Substitutions in an antibody Fv designed against a mussel ankyrin repeat protein

The target was an ankyrin repeat domain-containing protein from Mytilus galloprovincialis, possibly a single domain of it.

Target sequence: MSFITELKLKMISSRKKLVLRKYQAQDEKTFNRNSIDYDIFLQLMKAINVCNFELAKLLLTSDIVNAQDASGATPIIAACRNCPRDKENEGIVFVDFLINKGAFLDLYDNNKKTAYDFAENNGLHNIKTHIALASNYQAVQQCF

Starting Fv, numbered sequentially along each chain: VH: QVQLQESGPGLVAPSQSLSITCTVSGFSRTLYFDNWVRQPPGKGLEWLGMILRSGSTNYNSALKSRLSISKDNSKSQVFLKMNSLHTDDTARYYCARFGLVSGSYWGQGTTVTVSS VL: DIVLTQSPASLSASVGETVTITCRASGNVNNFLAWYQQKQGKSPQLLVYYASYLEDGVPSRFSGSGSGTQYSLKINSLQPDDFGSYYCQHRSELSWTFGGGTKLEIK

Predicted starting complex, target first:
Amino acid sequence: MSFITELKLKMISSRKKLVLRKYQAQDEKTFNRNSIDYDIFLQLMKAINVCNFELAKLLLTSDIVNAQDASGATPIIAACRNCPRDKENEGIVFVDFLINKGAFLDLYDNNKKTAYDFAENNGLHNIKTHIALASNYQAVQQCF
Amino acid sequence: QVQLQESGPGLVAPSQSLSITCTVSGFSRTLYFDNWVRQPPGKGLEWLGMILRSGSTNYNSALKSRLSISKDNSKSQVFLKMNSLHTDDTARYYCARFGLVSGSYWGQGTTVTVSS
Amino acid sequence: DIVLTQSPASLSASVGETVTITCRASGNVNNFLAWYQQKQGKSPQLLVYYASYLEDGVPSRFSGSGSGTQYSLKINSLQPDDFGSYYCQHRSELSWTFGGGTKLEIK
């Protein structure tokens, strides 16, 4: 347990620093607020926020899969936050797509909430199960 | 791109053990479950068991006492062992990687015949 | 283990017909259900995942539906290439068993 927890913390710290450097550098060289990548990210998050997961899949790239908006939300956090229970079937397919594109499952929004926290609070049981399995399947004996 | 390849003994005597190796290349997904599936001649698919990246295993309840699945992550290999073979264990044995929601990657399968 | 019961076990149909294959689970599989096509001498190929989503490259004449314990695969306008065996598989719980199969033969 402590080894896996330590590994996750190292992954979070390194990836968080990379994402923050990417946003800070965007005004100067590689990613700015008026760049095509930033515009794509805004459109991606708008699509997710209204549960247009078909459009969101088309907009997603590996460069933006872990980007954070002003609220600290990543695409997977936004998907779990905004998906209603009657759209969970569409939501889990999109969450699965994000996971396969390398979405980090342990990043927090500005209110210290993860994608798992939102899935749990919103009663998204299949999504919650998928996230839990993806997060811990290497380290934890499977209870299911 | 993605390749799974089974390597097994071909012919094995009853009461002996079967060992099959699955070698995986070109795979890049972060979440996957390594599975073994068999198919007796002219019959359907029978799930044997899985091993998670962590090493945890789950087996078909009817065969559990005779099965052992293991792996070597450094060589990208997954192993199936089955003890106390019967002629009814004659089948094509597949390794496969599945995701929970999507994702299905199969080897070509290797035929194992259990005969005197 | 959850048991999947497919029906029919075999089916004869002509090119251009529409057929439906059913899969009933002994417990709720929560849409974690896949459909496969297997041609003679080949490995199974994924057609449908999560009950109703088509794998990339699968023709739209295939469709999956259902929920809970009852699932179906429908094939519209059968083509010669569609004859073979079909299997459902659940991916609920960590015991990912298959249905008994349906053999689809040309009439």

All structures and binding effects described here were predicted by computation, not measured.

Design 1 carried VH S102D, and predicted affinity fell sharply. In the starting sequence, which served as the parent, this CDR-H3 serine hydrogen-bonded to target D96. The variant could not be placed reliably on the target. Aspartate probably replaced a hydrogen-bond donor with a negative charge facing another negative charge.

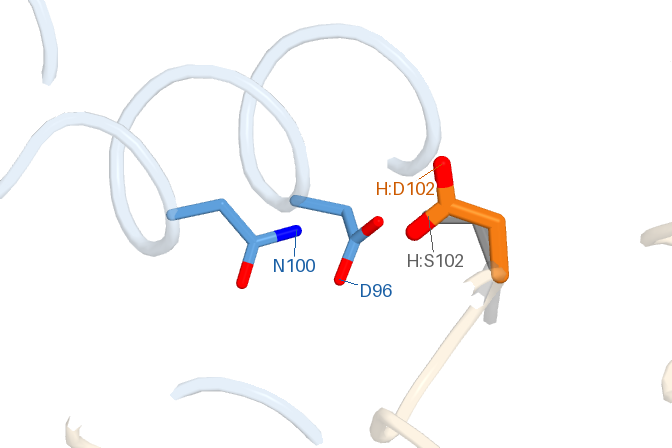
VH S102D overlaid on the parent pose near target D96 and N100, with the old side chain gray, the new one orange and target residues blue. Throughout, dashed lines are the polar contacts of just the one model drawn; the discussion ignores those that don't recur across predictions.

Design 2, VL F32I, scored far below the parent sequence. The CDR-L1 phenylalanine had rested against target I92 and N126, whereas the variant had no dependable binding pose. Isoleucine is also hydrophobic, so the loss suggested that the ring's reach or flat shape mattered.

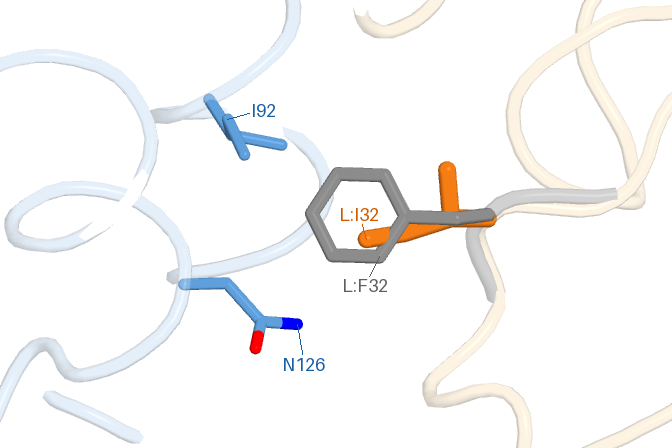
VL F32I overlaid on the parent pose, with target I92 and N126.

Design 3 combined VH F33L, VL Y49H and VL L94F and was predicted to bind much more weakly. VH F33 had contacted target L133 and VL Y49 had contacted target V93, while VL L94 had no stable partner. Shrinking two rings may have loosened hydrophobic packing, but the pose was uncertain and no single substitution could be blamed.

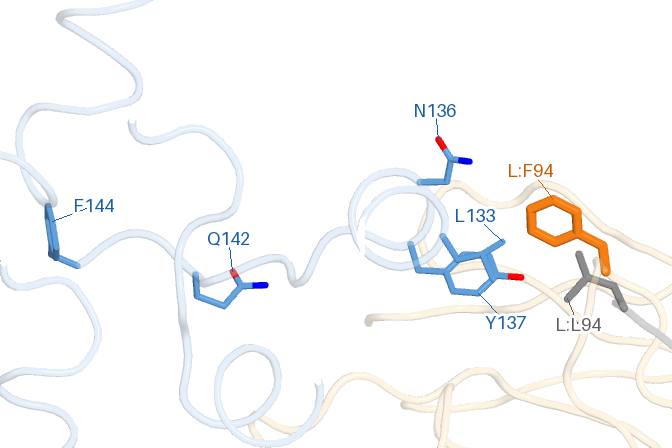
VL L94F with target L133, N136, Y137, Q142 and F144.

With VH R29V, design 4 fell steeply in predicted affinity and yielded no reliable complex. The CDR-H1 arginine had only grazed target N100, too little to explain the result. Its positive charge or its influence on loop shape may have contributed.

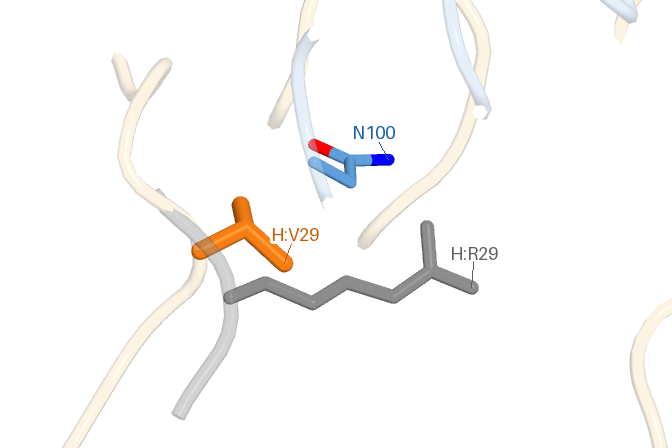
VH R29V with target N100.

Design 5, VH R53Y, scored below the parent sequence. Like the arginine, this CDR-H2 tyrosine lay against target Y137, and it added a backbone hydrogen bond to that residue and a contact with target V140. However, VH L100 left target L133, and VL N30 and VL Y50 lost their hydrogen bonds to target N126. The local gain apparently came at the expense of the wider fit.

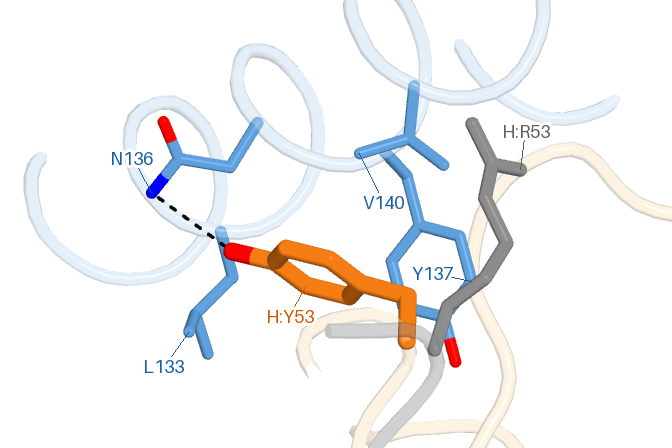
VH R53Y with target L133, N136, Y137 and V140, the parent overlaid on the new pose.

Design 6 introduced VH R29P, R53A and S56A, and predicted affinity dropped markedly. The two arginines had bordered target N100 and Y137, respectively, and VH S56 had made no lasting contact. With no trustworthy pose, the cause remained open, although design 4 had already shown that VH position 29 was sensitive.

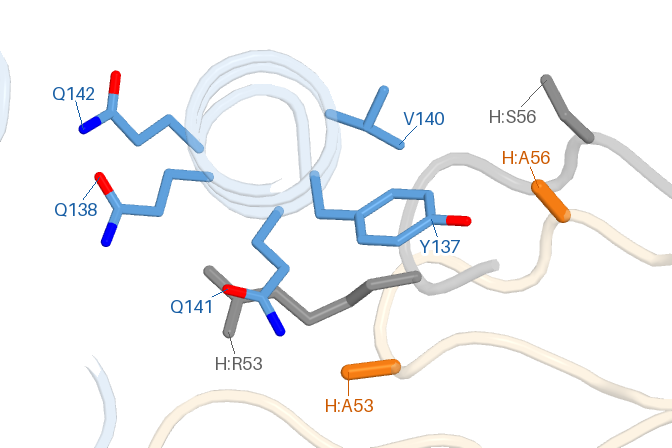
VH R53A and S56A with target Y137, Q138, V140, Q141 and Q142.

Design 7, VL F32E, was predicted to bind far more weakly, and its placement was uncertain. Glutamate removed the ring that had met target I92 and N126 and presumably brought a charge against a partly nonpolar surface. Neither an aliphatic nor an acidic side chain had matched phenylalanine here.

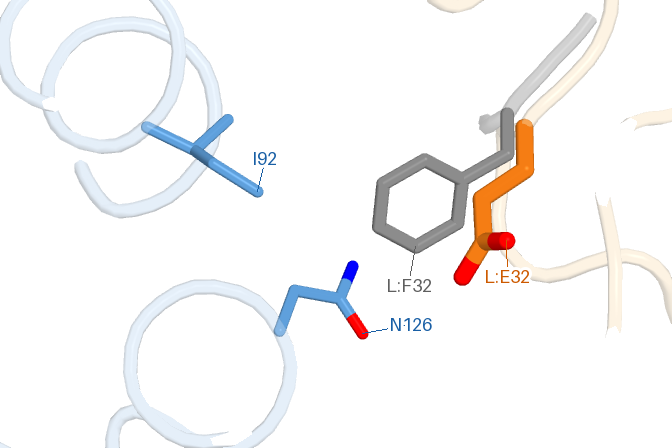
VL F32E overlaid on the parent pose, with target I92 and N126.

Design 8 contained VH V101A, VL N30H and VL L94F and scored far below the parent sequence. VH V101 had sat against target I92 and D96, VL N30 had formed a backbone hydrogen bond with target N126, and VL L94 had lacked a partner. Alanine might have left a gap, but no convincing pose emerged and the three effects could not be separated.

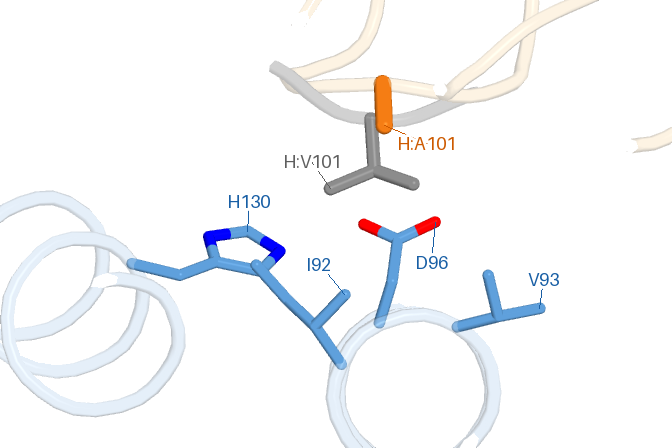
VH V101A overlaid on the parent pose, with target I92, V93, D96 and H130.

In design 9, VH L52W, VH S56A and VL F32Y left predicted affinity essentially unchanged. VH W52 reached target Y137, which the leucine had not, and VH position 56 stayed out of contact. VL Y32 exchanged target I92 and N126 for packing and a hydrogen bond with target H130. The pose shifted, bringing VH F33 and L100 onto target Y137 but taking VH V101 off target I92, among other changes. Gains and losses seemed to cancel, and the starting sequence remained the parent.

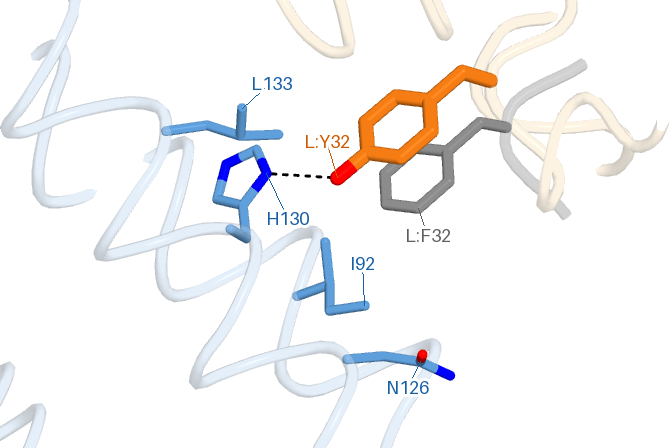
VL F32Y with target I92, N126, H130 and L133.

Design 10, VH L31W, lowered predicted affinity. The CDR-H1 leucine had contacted target A134 and Y137, and tryptophan added target I99 and H130. These extra contacts did not explain the decline; the bulky double ring may have fitted the site imperfectly.

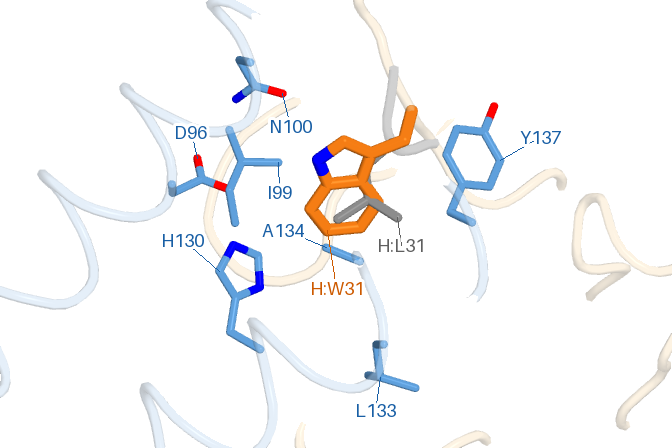
VH L31W with target D96, I99, N100, H130, L133, A134 and Y137.

Design 11 combined VH L31A, VH S54N and VL Y53F and scored above the parent sequence. VH A31 kept target A134 but lost Y137, and VH N54 gave up the serine's marginal contact with target V140. VL F53, lacking the tyrosine hydroxyl, kept target V93 and added N89. Elsewhere, VH L100 gained target T129 and VL Y50 lost its hydrogen bond to target N89. The improvement could not be assigned to one substitution, and all three were carried forward as the new parent sequence.

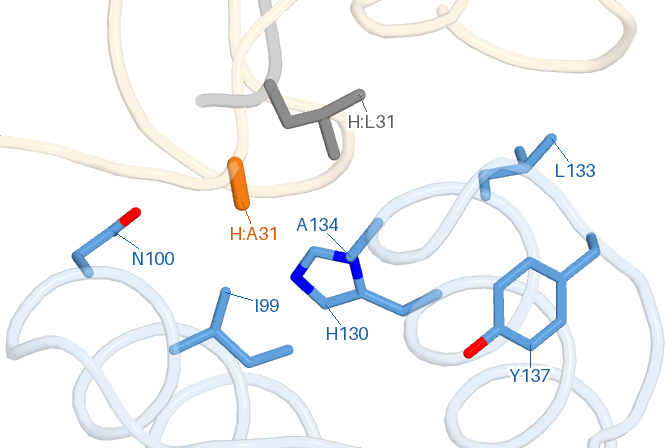
VH L31A with target I99, N100, H130, L133, A134 and Y137.

Design 12, with VH R29V, VL F32H and VL Y50N, showed a large fall in predicted affinity and no reliable pose. In the parent, VH R29 contacted target N100, VL F32 met target I92 and N126, and VL Y50 lay against target N89 and I92 while hydrogen-bonding to N126. Smaller, more polar VL side chains probably covered target I92 poorly, although VH R29V alone had been very damaging in the starting sequence.

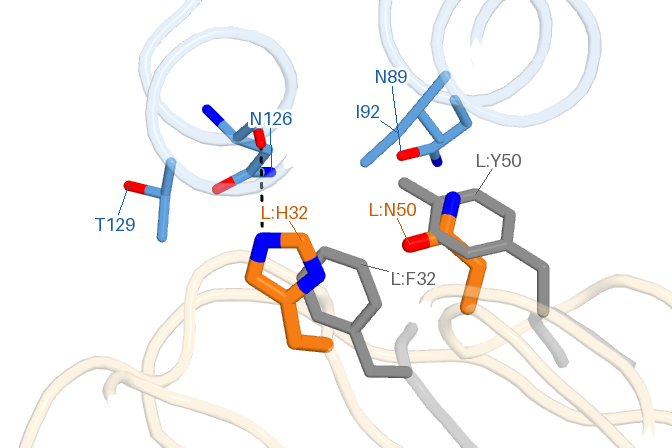
VL Y50N and F32H with target N89, I92, N126 and T129.

Design 13 carried VH S56I, VH S102W and VL F53Q and was predicted to bind much more weakly. VH S56 had been out of contact, VH S102 had hydrogen-bonded to target D96 and N100, and VL F53 had covered target N89 and V93. The variant's pose was unresolved. Crowding of the serine's polar site and loss of the VL ring were both plausible causes.

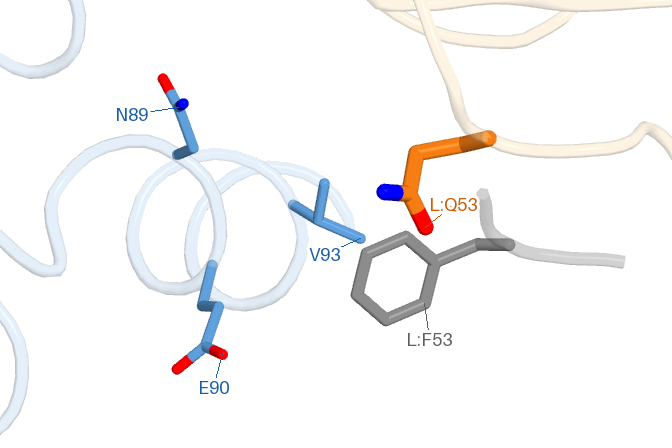
VL F53Q with target N89, E90 and V93.

Design 14 introduced VH A31F, L52R and R53Q, and predicted affinity rose. Where alanine had reached only target A134, VH F31 spanned target I99, H130, L133, A134 and Y137. VH R52 gained a contact with target Y137, which VH Q53 brushed; VH R53 had only skimmed target A134 and N136. VH N54, VH V101 and VL F53 also gained contacts, while VH F33 and L100 each lost one. A single ring may have suited this largely hydrophobic patch better than tryptophan had, but it was not tested alone. This design became the parent sequence.

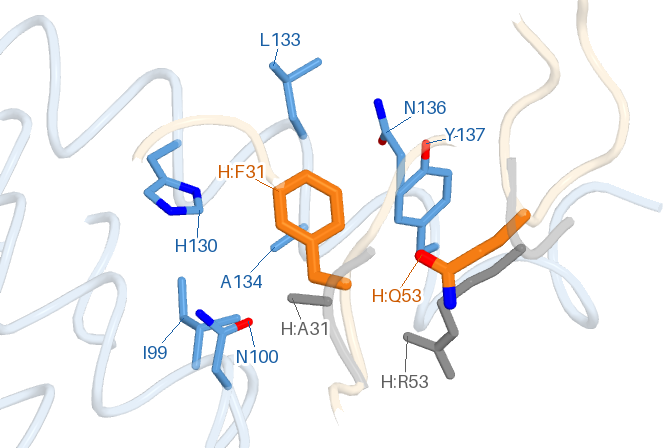
VH A31F and R53Q with target I99, N100, H130, L133, A134, N136 and Y137.

Design 15, VH R52K, scored about level with the parent sequence and was not retained. Lysine kept the charge but lost the arginine's contact with target Y137. Nearby contacts rearranged: VH T30 lost its hydrogen bond to the backbone of target I99, while VH F33 regained target L133. The arginine's contact thus appeared dispensable.

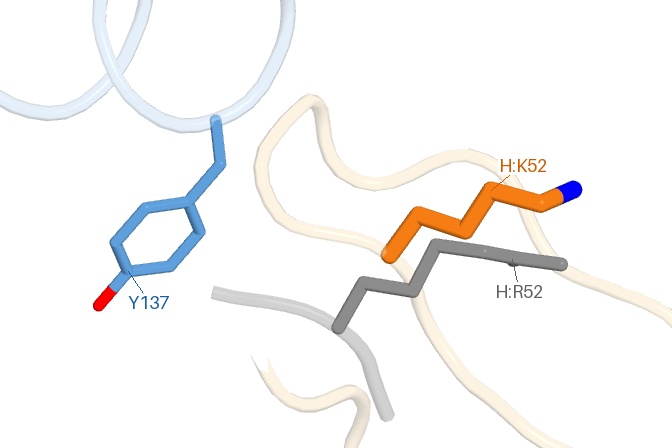
VH R52K with target Y137.

With VL Y49L, design 16 was predicted to bind far more weakly. This framework tyrosine had rested on target V93, which the shorter leucine did not stably reach. VH V101 also left target V93, VL F53 left target E90 and VH N54 left target Y137. The ring probably both covered the valine and supported neighboring side chains.

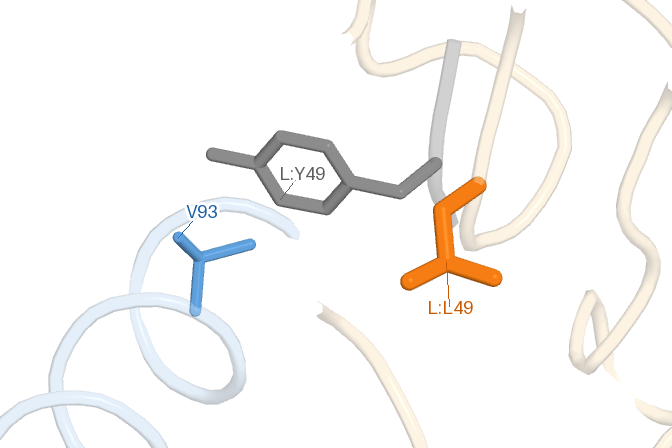
VL Y49L with target V93.

Design 17, VL W96V, scored above the parent sequence and was retained. Neither side chain at this CDR-L3 position made stable target contact. VH T30 gained a backbone hydrogen bond to target N100, VL Y50 reached target V93 and VL E93 reached target L133. Meanwhile VH F31 left target I99, and VL N30 and F32 left target N126. The effect was presumably indirect, perhaps through resettling of the loops where VH meets VL.

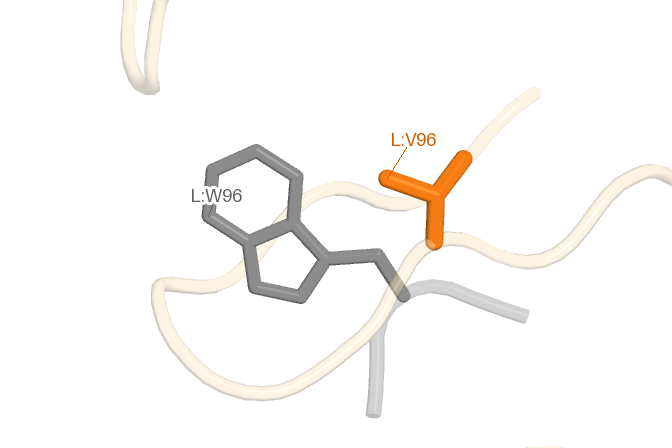
VL W96V, with no target residue close enough to be drawn.

Design 17 was the best overall, with a confidently modelled interface and a predicted affinity far above that of the starting Fv. It carried VH L31F, L52R, R53Q and S54N together with VL Y53F and W96V.

Final sequence: VH: QVQLQESGPGLVAPSQSLSITCTVSGFSRTFYFDNWVRQPPGKGLEWLGMIRQNGSTNYNSALKSRLSISKDNSKSQVFLKMNSLHTDDTARYYCARFGLVSGSYWGQGTTVTVSS VL: DIVLTQSPASLSASVGETVTITCRASGNVNNFLAWYQQKQGKSPQLLVYYASFLEDGVPSRFSGSGSGTQYSLKINSLQPDDFGSYYCQHRSELSVTFGGGTKLEIK

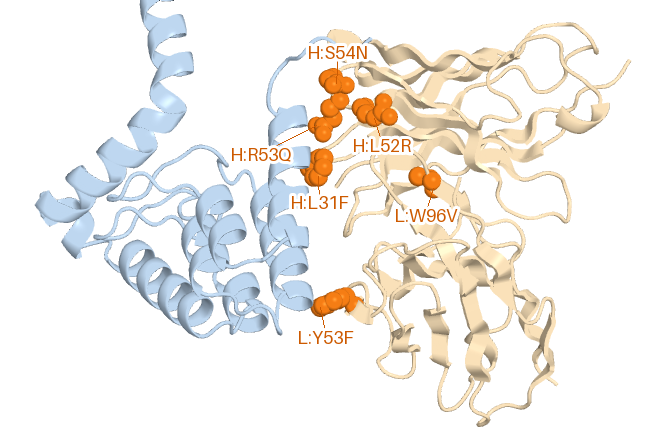
The whole final complex, with the target pale blue, the binder pale orange and side chains differing from the start as orange spheres.

Overall, the predictions favored hydrophobic cover for two helical patches of the target, with polar partners between them. At target N89, I92 and V93, they favored the rings of VL Y49, Y50 and F53 alongside VH V101. At target H130, L133, A134 and Y137, the best design used VH F31 and L100, with VH F33 and CDR-H2 residues 52 to 54 gathered around Y137. Target D96 was best served by the small hydroxyl donor VH S102 and by VH R29, which formed a salt bridge with it in the final model, while VH T30 hydrogen-bonded to target I99 and N100. The predictions also favored valine over tryptophan at VL 96 and, at least in the starting background, phenylalanine or tyrosine at VL 32. They disfavored an acid facing target D96, loss of VH R29 or the VL Y49 ring, tryptophan at VH 31 and tyrosine at VH 53. The last two showed that added local contacts did not guarantee tighter predicted binding.